# Mutating a Nanobody Against a Streptomyces Matrixin-Family Metalloprotease

Target, a matrixin-family metalloprotease from Streptomyces: MPHVAVNLIYVGWENFTTDDLAVVDAACWATRQVYWQIGFDMFGFDAYSIGVTDAQGYSYIDSDSEAQWLTSEWTIPGNAVDVFLVKSYVGPTAGLSPVKGTCNKYETWPSMTGAVVELVGPATNGVMPHEIGHYLGLDHDGDPANLMYRSVDAGGFTSVPLLTFGQSLTIAQHCFTTLP

Starting nanobody: QVQLVESGGGSVQAGGSLRLSCAASGNTSSIVFMGWFRQAPGKEREGVAALRVRDGSTYYADSVKGRFTVSLDNAKNTVYLQMNSLKPEDTALYYCAALALEPSGHKEIKKIEEYWGQGTQVTVSA

Predicted structure:
Amino acid sequence: MPHVAVNLIYVGWENFTTDDLAVVDAACWATRQVYWQIGFDMFGFDAYSIGVTDAQGYSYIDSDSEAQWLTSEWTIPGNAVDVFLVKSYVGPTAGLSPVKGTCNKYETWPSMTGAVVELVGPATNGVMPHEIGHYLGLDHDGDPANLMYRSVDAGGFTSVPLLTFGQSLTIAQHCFTTLP
Amino acid sequence: QVQLVESGGGSVQAGGSLRLSCAASGNTSSIVFMGWFRQAPGKEREGVAALRVRDGSTYYADSVKGRFTVSLDNAKNTVYLQMNSLKPEDTALYYCAALALEPSGHKEIKKIEEYWGQGTQVTVSA
């Protein structure tokens, strides 16, 4: 089974609550379910933290440029998608990720070398796998039932969002995808 | 390194009470969360209750709210789970868990490590 490793990076660890940890756990489970339906094993979800002092306000993203800087400031070595968890993201955006994210996580700004995900309660179950999908090469999709539908901040899904066979082929070609 | 030692499991009739204990040793100053998980036969492991060490804030699964209480004795580095009004559905293997911040080898980043106890059986008969 093809698989993709994921790292979680809590930006400003001291700002996260027990409820936030439960939100993240649910989102990781939702991410596994979404990609499992097309035969991909999303795994690892190793957790890392950056303390509030070192994060210097990056827990509260004030612009897309700030999200880009966040991903360039810290990197977990290895072939895994780095998911930066933040407490807030300005405006209606709940996350930001490059489409077909770089294989070289040491690229400098303005390249994004990870995905940024805001914790938005149950809606995080859609945001996390959506932003990972962007990193793995997926563009937005016009079908409201598809994971990559543009409006990912519209609350949690009542059922597992869909991915197409074509989307599975795109993901399989990404450098962080390990084929059997 | 953190070690967790559980005690207090056993058998009880429905409506009864049990108190689980989990003593932490080793690098206990690195612990940031402690909690309890359970796994019933044929079911997935689920979170039961958790506590953030810094400020004592708590989380409970909906199925146990009002019946179970998690607490921490900082002096003994021991977390407790007081289980009241027990139901047959509470029958499970109960695990103590802790999250600790440990060096990652990367400047400014710490790894969040999970530590688990061996588990203690709780059996509630009808």

Every structure and outcome below is a model prediction, not a measurement, so experiments might disagree. Residue numbers simply count along each chain as shown.

## 1. Y59L/E108G/E114R

The first design changes CDR2 at Y59 and CDR3 at E108 and E114. The calculation favors it, and all three mutations are carried forward in the current lead. In the starting nanobody, Y59 packs against the target's A22; L59 rests on the target's T18 and D19 instead. E108 hydrogen-bonds to the target's W74 but also sits beside the target's D54, another negative charge. G108 gives up the hydrogen bond and leaves only faint contact there. E114 has no lasting partner, whereas R114 forms a salt bridge with the target's D25. Better charge matching at 108 and 114 probably helps, though the three effects cannot be separated.

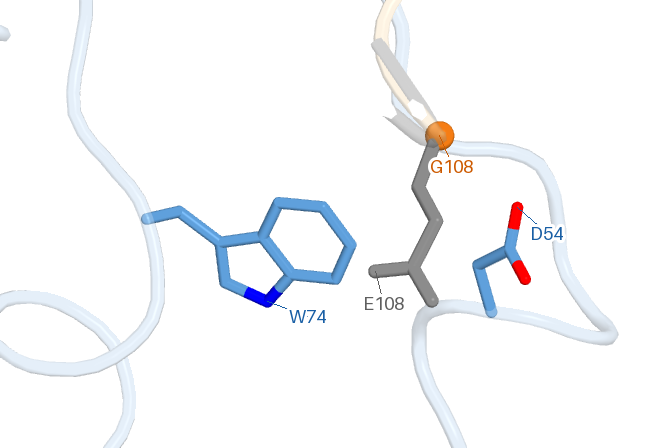
E108G, with the old side chain in gray, the new one in orange and the target's D54 and W74 in blue. Dashes in these pictures mark polar contacts in a single prediction; the discussion ignores those that don't recur across predictions.

## 2. F33L/G108D

This design swaps F33 in CDR1 for leucine and places aspartate at 108 in CDR3. It is predicted to diminish binding, so the current lead stays as it was. F33 packs on the target's W13, T17, T18 and L21, while L33 only grazes T18 and L21. D108 brings a negative charge back beside the target's D54. New contacts appear nearby: H106 hydrogen-bonds to the backbone of the target's T75, and K107 packs on the target's W74. They do not make up the difference. Losing the aromatic ring and restoring the like charge may both contribute.

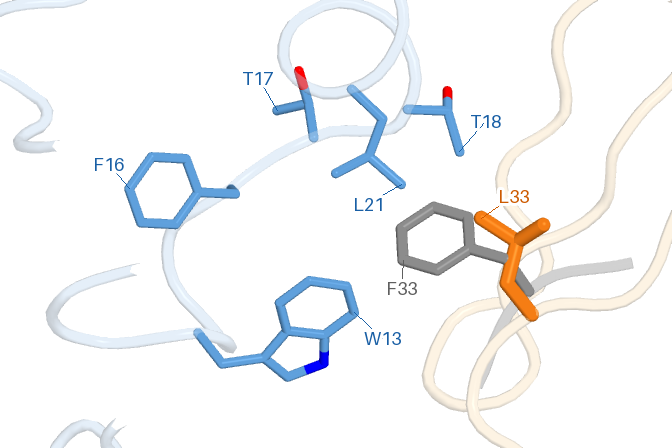
F33L beside the target's W13, F16, T17, T18 and L21.

## 3. F33S/L101I

Here F33 becomes serine and L101, in CDR3, becomes isoleucine. The calculation disfavors the pair, and neither mutation is kept. S33 has no lasting contact with the target, so everything F33 covers on W13, T17, T18 and L21 is lost. I101 still packs on the target's W13, as L101 does. The likelier cause is therefore the small, polar serine replacing a large aromatic side chain, although the two mutations are not tested apart.

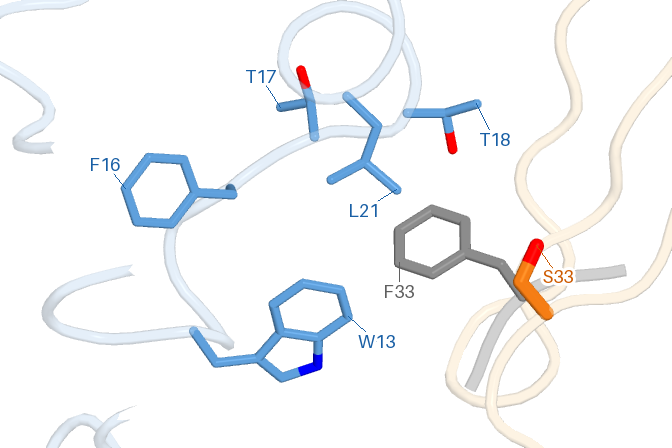
F33S beside the target's W13, F16, T17, T18 and L21.

## 4. L101Y/S104T

Both mutations fall in CDR3, with tyrosine replacing L101 and threonine replacing S104. Binding is predicted to diminish strongly, and the current lead is unchanged. Yet Y101 still packs on the target's W13 and adds a hydrogen bond to it, while T104 keeps the contact that S104 makes with the target's Y48. K110 gains a backbone hydrogen bond to the target's S49, and K111 gains a salt bridge with the target's D46. The losses look minor: F33 leaves the target's T17, and I112 leaves the target's Y10. These contacts do not explain so large a drop.

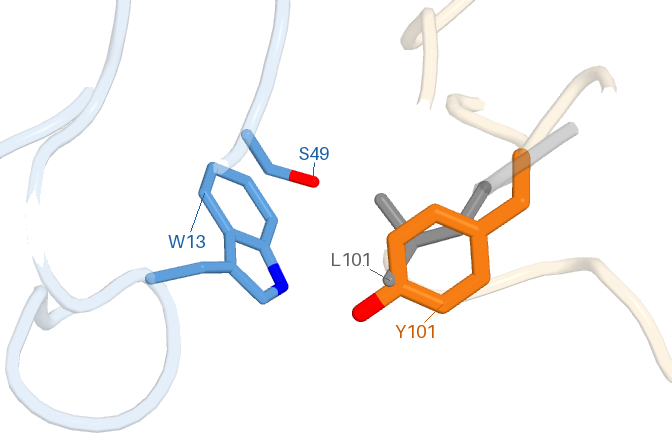
L101Y beside the target's W13 and S49.

## 5. F33Y/K107P

F33 in CDR1 becomes tyrosine, and K107 in CDR3 becomes proline. The calculation is neutral, placing this design about level with the current lead, which is retained. Y33 still packs on the target's W13, T18 and L21, losing only the contact with T17. K107 has just a light touch on the target's W74, and P107 has no steady contact at all. Tyrosine keeps an aromatic ring in the same place, which may be why so little changes.

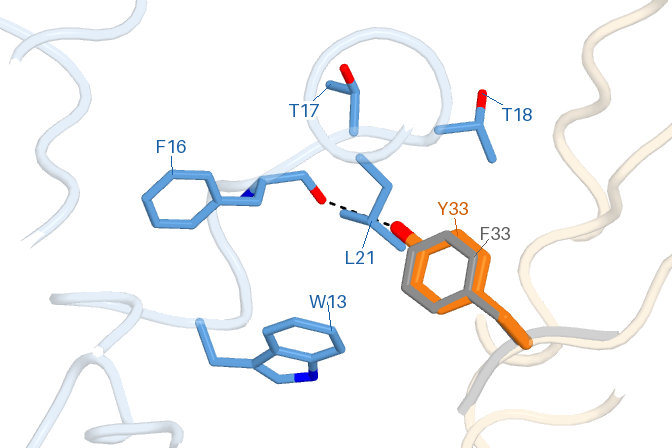
F33Y beside the target's W13, F16, T17, T18 and L21.

## 6. A50T/I109P

This design puts threonine at A50 in CDR2 and proline at I109 in CDR3. It is disfavored by the calculation, and the lead keeps A50 and I109. Taken alone, the new side chains seem well placed. T50 packs on the target's T18, which A50 hardly meets, and P109 touches the target's I9 and I50 as well as Y48, W74 and I76. K110 also gains a backbone hydrogen bond to the target's S49. Elsewhere, S104 comes away from the target's Y48 and H106 from the target's P77. Proline's rigidity may disturb the surrounding loop, but the contacts cannot confirm that.

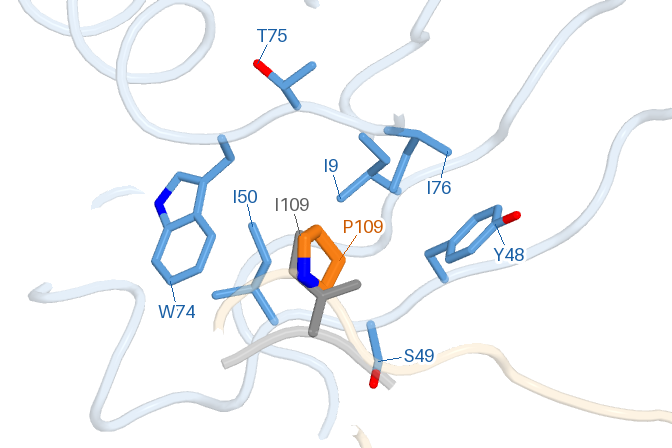
I109P beside the target's I9, Y48, S49, I50, W74, T75 and I76.

## 7. A50F/L99D

Phenylalanine replaces A50 in CDR2, and aspartate replaces L99 in CDR3. The design is predicted to diminish binding by a large margin, so neither mutation advances. F50 finds no lasting partner on the target despite its size. L99 lightly touches the target's L21, and D99 does not. The damage reaches further: F33 loses the target's T17, and R114 loses its salt bridge with the target's D25. A charged side chain is a poor replacement for leucine near a greasy residue, which may be part of the cause, but bulk at 50 could matter equally.

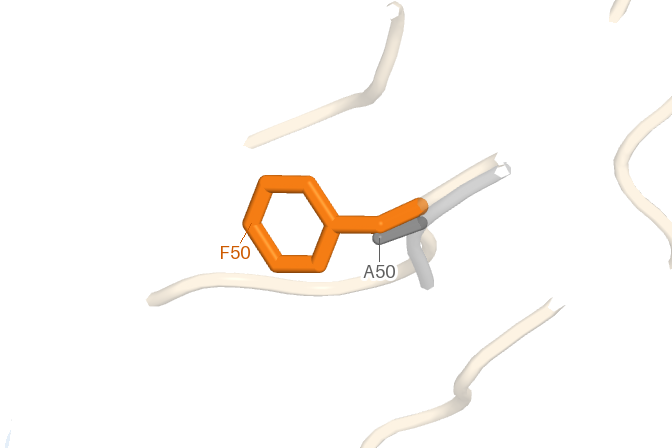
A50F, with no target residue close enough to be drawn.

## 8. A50K/G108M

A50 now becomes lysine, and G108 becomes methionine. The calculation disfavors this design, and the current lead remains in place. K50 forms a salt bridge with the target's D25, and M108 packs on the target's D54, where G108 has only slight contact. The one listed loss is H106 packing on the target's P77. On contacts alone this looks like a gain, so the reason for the poorer prediction stays open.

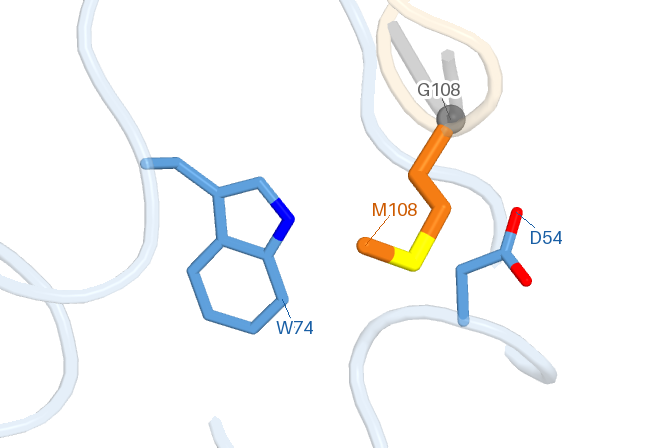
G108M beside the target's D54 and W74.

## 9. H106R/I109M

Two CDR3 residues change, H106 to arginine and I109 to methionine. The pair is predicted to boost binding, and both mutations join the current lead. H106 packs on the target's P77. R106 instead packs on the target's W74, and its side chain hydrogen-bonds to the backbone of the target's E73, W74 and T75. M109 keeps the contacts of I109 with the target's Y48, W74 and I76 and adds I9 and I50. Arginine's long, polar side chain probably suits this stretch of exposed backbone, but the gain belongs to the pair.

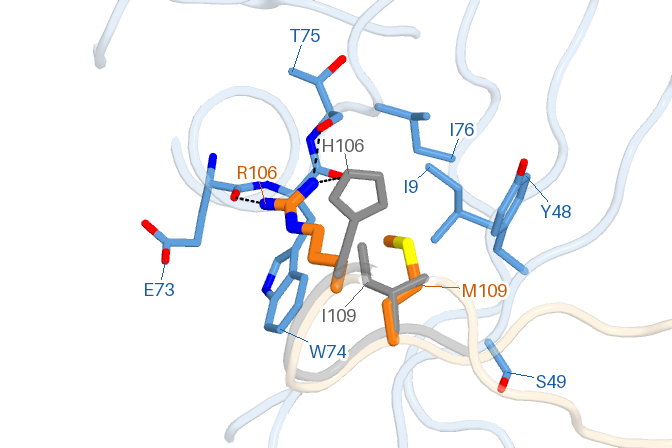
H106R and I109M beside the target's I9, Y48, S49, E73, W74, T75 and I76.

## 10. R52H/L99A/G108V

The next design changes R52 in CDR2 to histidine, L99 in CDR3 to alanine and G108 in CDR3 to valine. It is strongly disfavored by the calculation, and none of the three is kept. In the lead, the side chain of R52 hydrogen-bonds to the backbone of the target's F16, L99 brushes the target's L21, and G108 lies loosely near the target's D54 and W74. For the new design the model settles on no reliable binding arrangement, so there are no new contacts to compare and no mutation can be singled out.

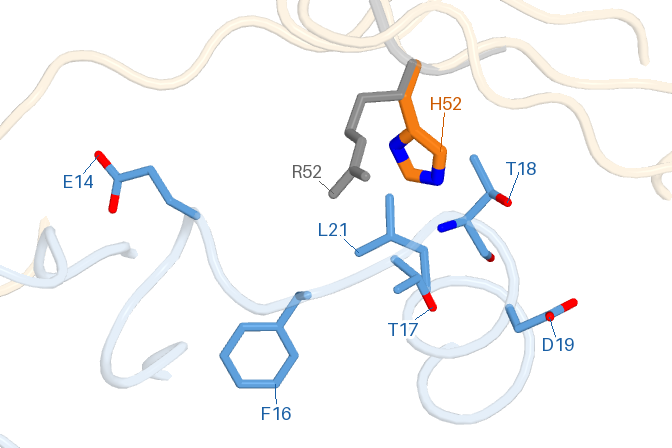
R52H laid onto the earlier design's pose, beside the target's E14, F16, T17, T18, D19 and L21.

## 11. F33S/L59M/R106T

Serine returns at 33, joined by methionine at 59 in CDR2 and threonine at 106 in CDR3. Binding is predicted to diminish, and the lead keeps F33, L59 and R106. S33 again has no steady contact with the target. M59 packs on the target's T18 and D19 just as L59 does. T106 only skims the target's T75 and P77, losing R106's hydrogen bonds and its packing on the target's W74. K111 gains packing on the target's D46. The short side chains at 33 and 106 probably reach too little of the target.

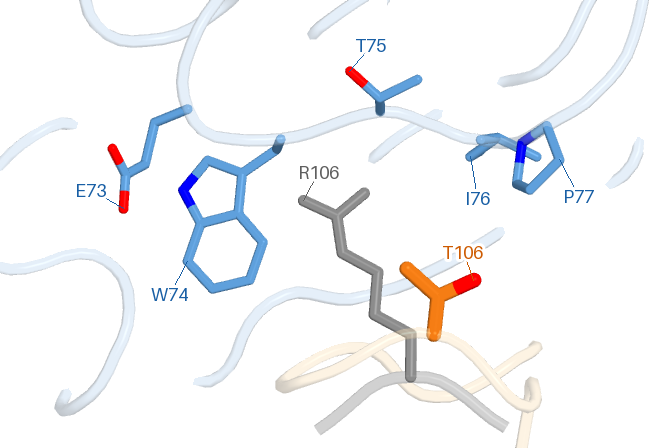
R106T beside the target's E73, W74, T75, I76 and P77.

## 12. V32S/F33H

Two neighbors in CDR1 change together, V32 to serine and F33 to histidine. The calculation favors the result, and both become part of the current lead. V32 packs on the target's W13, while S32 hydrogen-bonds to it. H33 still packs on the target's W13 and L21 but gives up T17 and T18. K111 also picks up packing on the target's D46. Histidine is aromatic, as phenylalanine is, so it may preserve the important part of the contact while adding polarity. Which of the two mutations matters more is unknown.

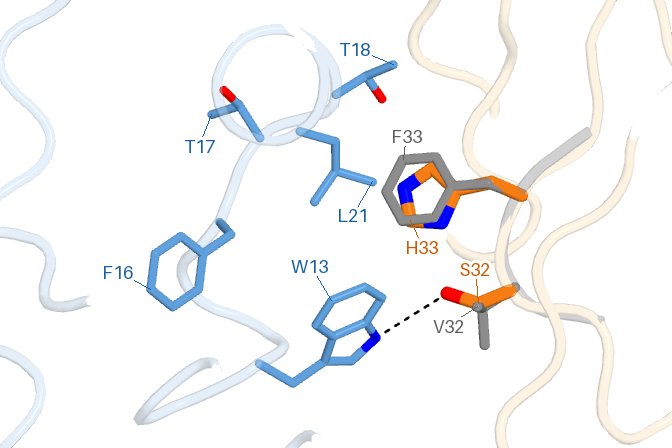
V32S and F33H beside the target's W13, F16, T17, T18 and L21.

## 13. R52F/L101G/G108M

R52 in CDR2 becomes phenylalanine, while in CDR3 L101 becomes glycine and G108 becomes methionine. This design is predicted to diminish binding severely, and the lead is left alone. Its contacts cannot be read, because the model gives no trustworthy placement on the target. What stands to be lost is clear from the lead: R52's hydrogen bond to the backbone of the target's F16, and L101's packing on the target's W13. Glycine has no side chain to cover W13, a plausible but unproven part of the failure.

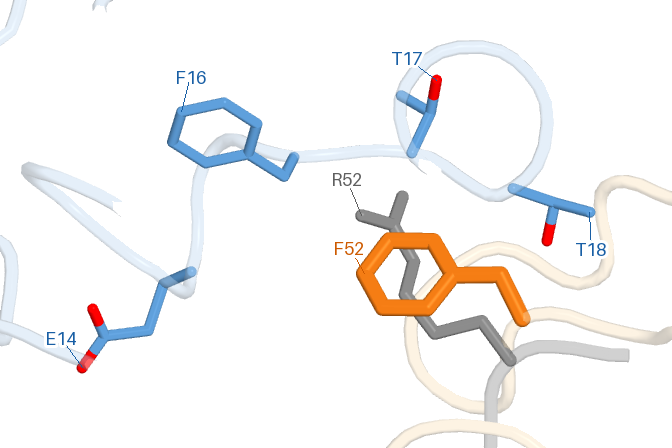
R52F beside the target's E14, F16, T17 and T18.

## 14. R54A/R114K

R54 in CDR2 becomes alanine, and R114 in CDR3 becomes lysine. The calculation sees almost no difference, and the current lead is kept. A54 loses the hydrogen bond that R54's side chain makes to the backbone of the target's E14. K114 keeps the positive charge but not the salt bridge with the target's D25. Meanwhile, R52 picks up a hydrogen bond to the backbone of E14, which may compensate in part.

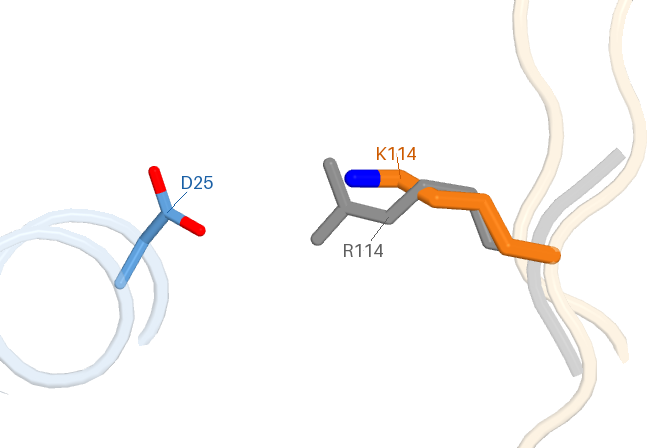
R114K beside the target's D25.

## 15. S104A/K111L

Two more CDR3 positions change, S104 to alanine and K111 to leucine. Predicted binding is essentially level with the current lead, which carries on unchanged. A104 packs on the target's Y48 just as S104 does. L111 also stays on Y48 but leaves the target's D46. The shared contact with Y48 survives both mutations, a likely reason for the flat result.

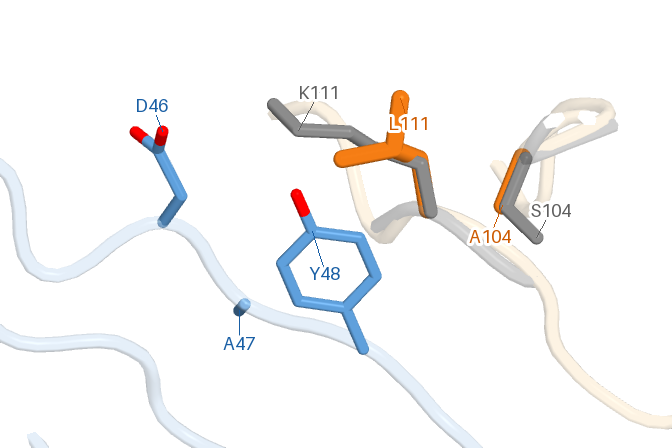
S104A and K111L beside the target's D46, A47 and Y48.

## 16. R52S/L59Y

Both mutations are in CDR2, where R52 becomes serine and L59 returns to the tyrosine of the starting nanobody. The design is predicted to boost binding, and it becomes the current lead. R52's side-chain hydrogen bond to the backbone of the target's F16 disappears, but the backbone of S52 now hydrogen-bonds to the target's T18. Y59 packs on the target's T18, D19 and A22, one residue more than L59 covers. The unchanged S57 also gains hydrogen bonds to T18, through both its backbone and its side chain. S32 loses its hydrogen bond to the target's W13, and K111 its packing on the target's D46. The denser contact around T18 probably outweighs these losses.

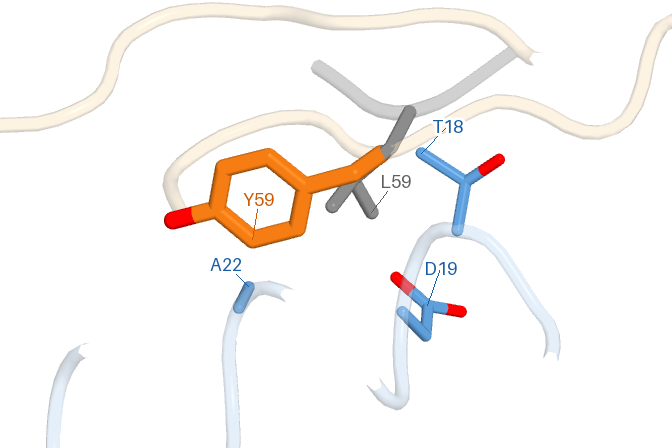
L59Y beside the target's T18, D19 and A22.

## 17. S32G/S57R

S32 in CDR1 becomes glycine, and S57 in CDR2 becomes arginine. The calculation strongly disfavors the design, so both serines remain in the lead. S32 has only slight contact with the target's W13, and G32 has none. The larger change is at 57: S57's hydrogen bonds to the target's T18 vanish, and R57 merely brushes T17 and T18. S52 loses its backbone hydrogen bond to T18 too. Arginine may simply be too bulky for the close fit that serine has here.

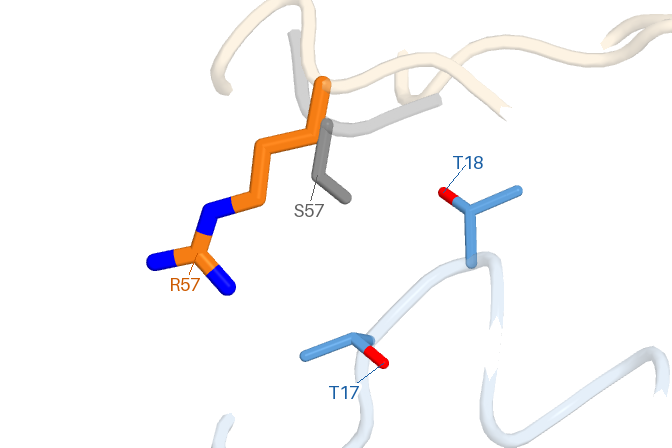
S57R beside the target's T17 and T18.

## 18. Y59K/K110A

Lysine replaces Y59 in CDR2, and alanine replaces K110 in CDR3. The pair is predicted to diminish binding, and neither mutation is accepted. K59 still packs on the target's T18, D19 and A22 and even adds a salt bridge with D19. A110 keeps the backbone-to-backbone hydrogen bond with the target's S49. Around T18, however, H33 loses its packing, S52 its backbone hydrogen bond, and S57 its side-chain hydrogen bond to the backbone. The new salt bridge apparently does not repay that loosening.

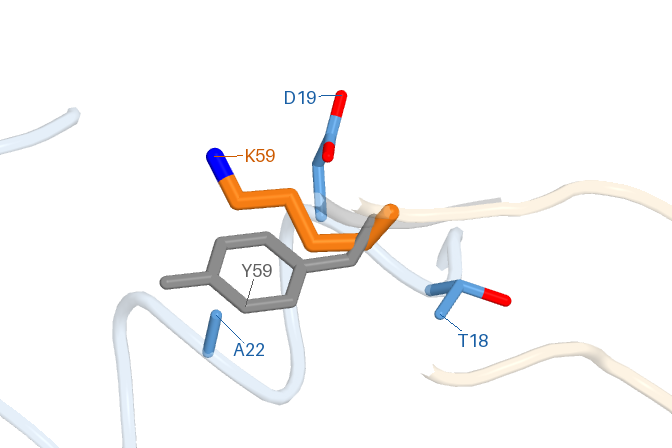
Y59K beside the target's T18, D19 and A22.

## The best design

The best design overall is the one from trial 16, predicted to bind far better than the starting nanobody. It differs from the start by V32S, F33H, R52S, H106R, E108G, I109M and E114R.

Final nanobody: QVQLVESGGGSVQAGGSLRLSCAASGNTSSISHMGWFRQAPGKEREGVAALSVRDGSTYYADSVKGRFTVSLDNAKNTVYLQMNSLKPEDTALYYCAALALEPSGRKGMKKIERYWGQGTQVTVSA

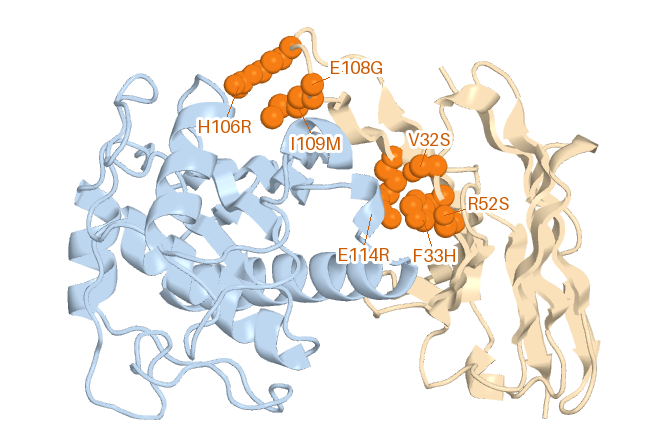
The whole final complex, with the target in pale blue, the binder in pale orange and the side chains that differ from the start as orange spheres.

## What this target wants from a binder

The predictions favor an aromatic side chain at binder position 33, lying against the target's W13 and L21. Phenylalanine, tyrosine and histidine all hold that place, while designs with leucine or serine there fare worse. Position 101 also covers W13, and leucine remains the best choice tried; every design that replaces it is disfavored, even when the contact persists.

Around the target's T18, the favored CDR2 combines small serines at 52 and 57 with tyrosine at 59. Histidine or phenylalanine at 52 and arginine at 57 appear only in strongly disfavored designs, always with other mutations. Alanine at 50 also outlasts threonine, phenylalanine and lysine.

In CDR3, position 106 suits a long, polar side chain that reaches the backbone of the target's E73, W74 and T75, and arginine does this. Methionine at 109 covers the target's Y48, I50, W74 and I76. At 108, near the target's D54, glycine is the safest choice tried: acids put like charges together, and the bulkier methionine and valine occur only in disfavored designs. At 104 and 111, contact with the target's Y48 seems to matter more than the exact side chain. Arginine at 114 pairs with the target's D25, and arginine at 54 reaches the backbone of the target's E14, but changing both together makes little predicted difference.

The broadest caution is that a new contact is not always a gain. Several designs add a salt bridge or hydrogen bond and are still predicted to bind less well, so a mutation is best judged by what it does to the whole interface. Most mutations here are tested in groups, which leaves their separate effects uncertain.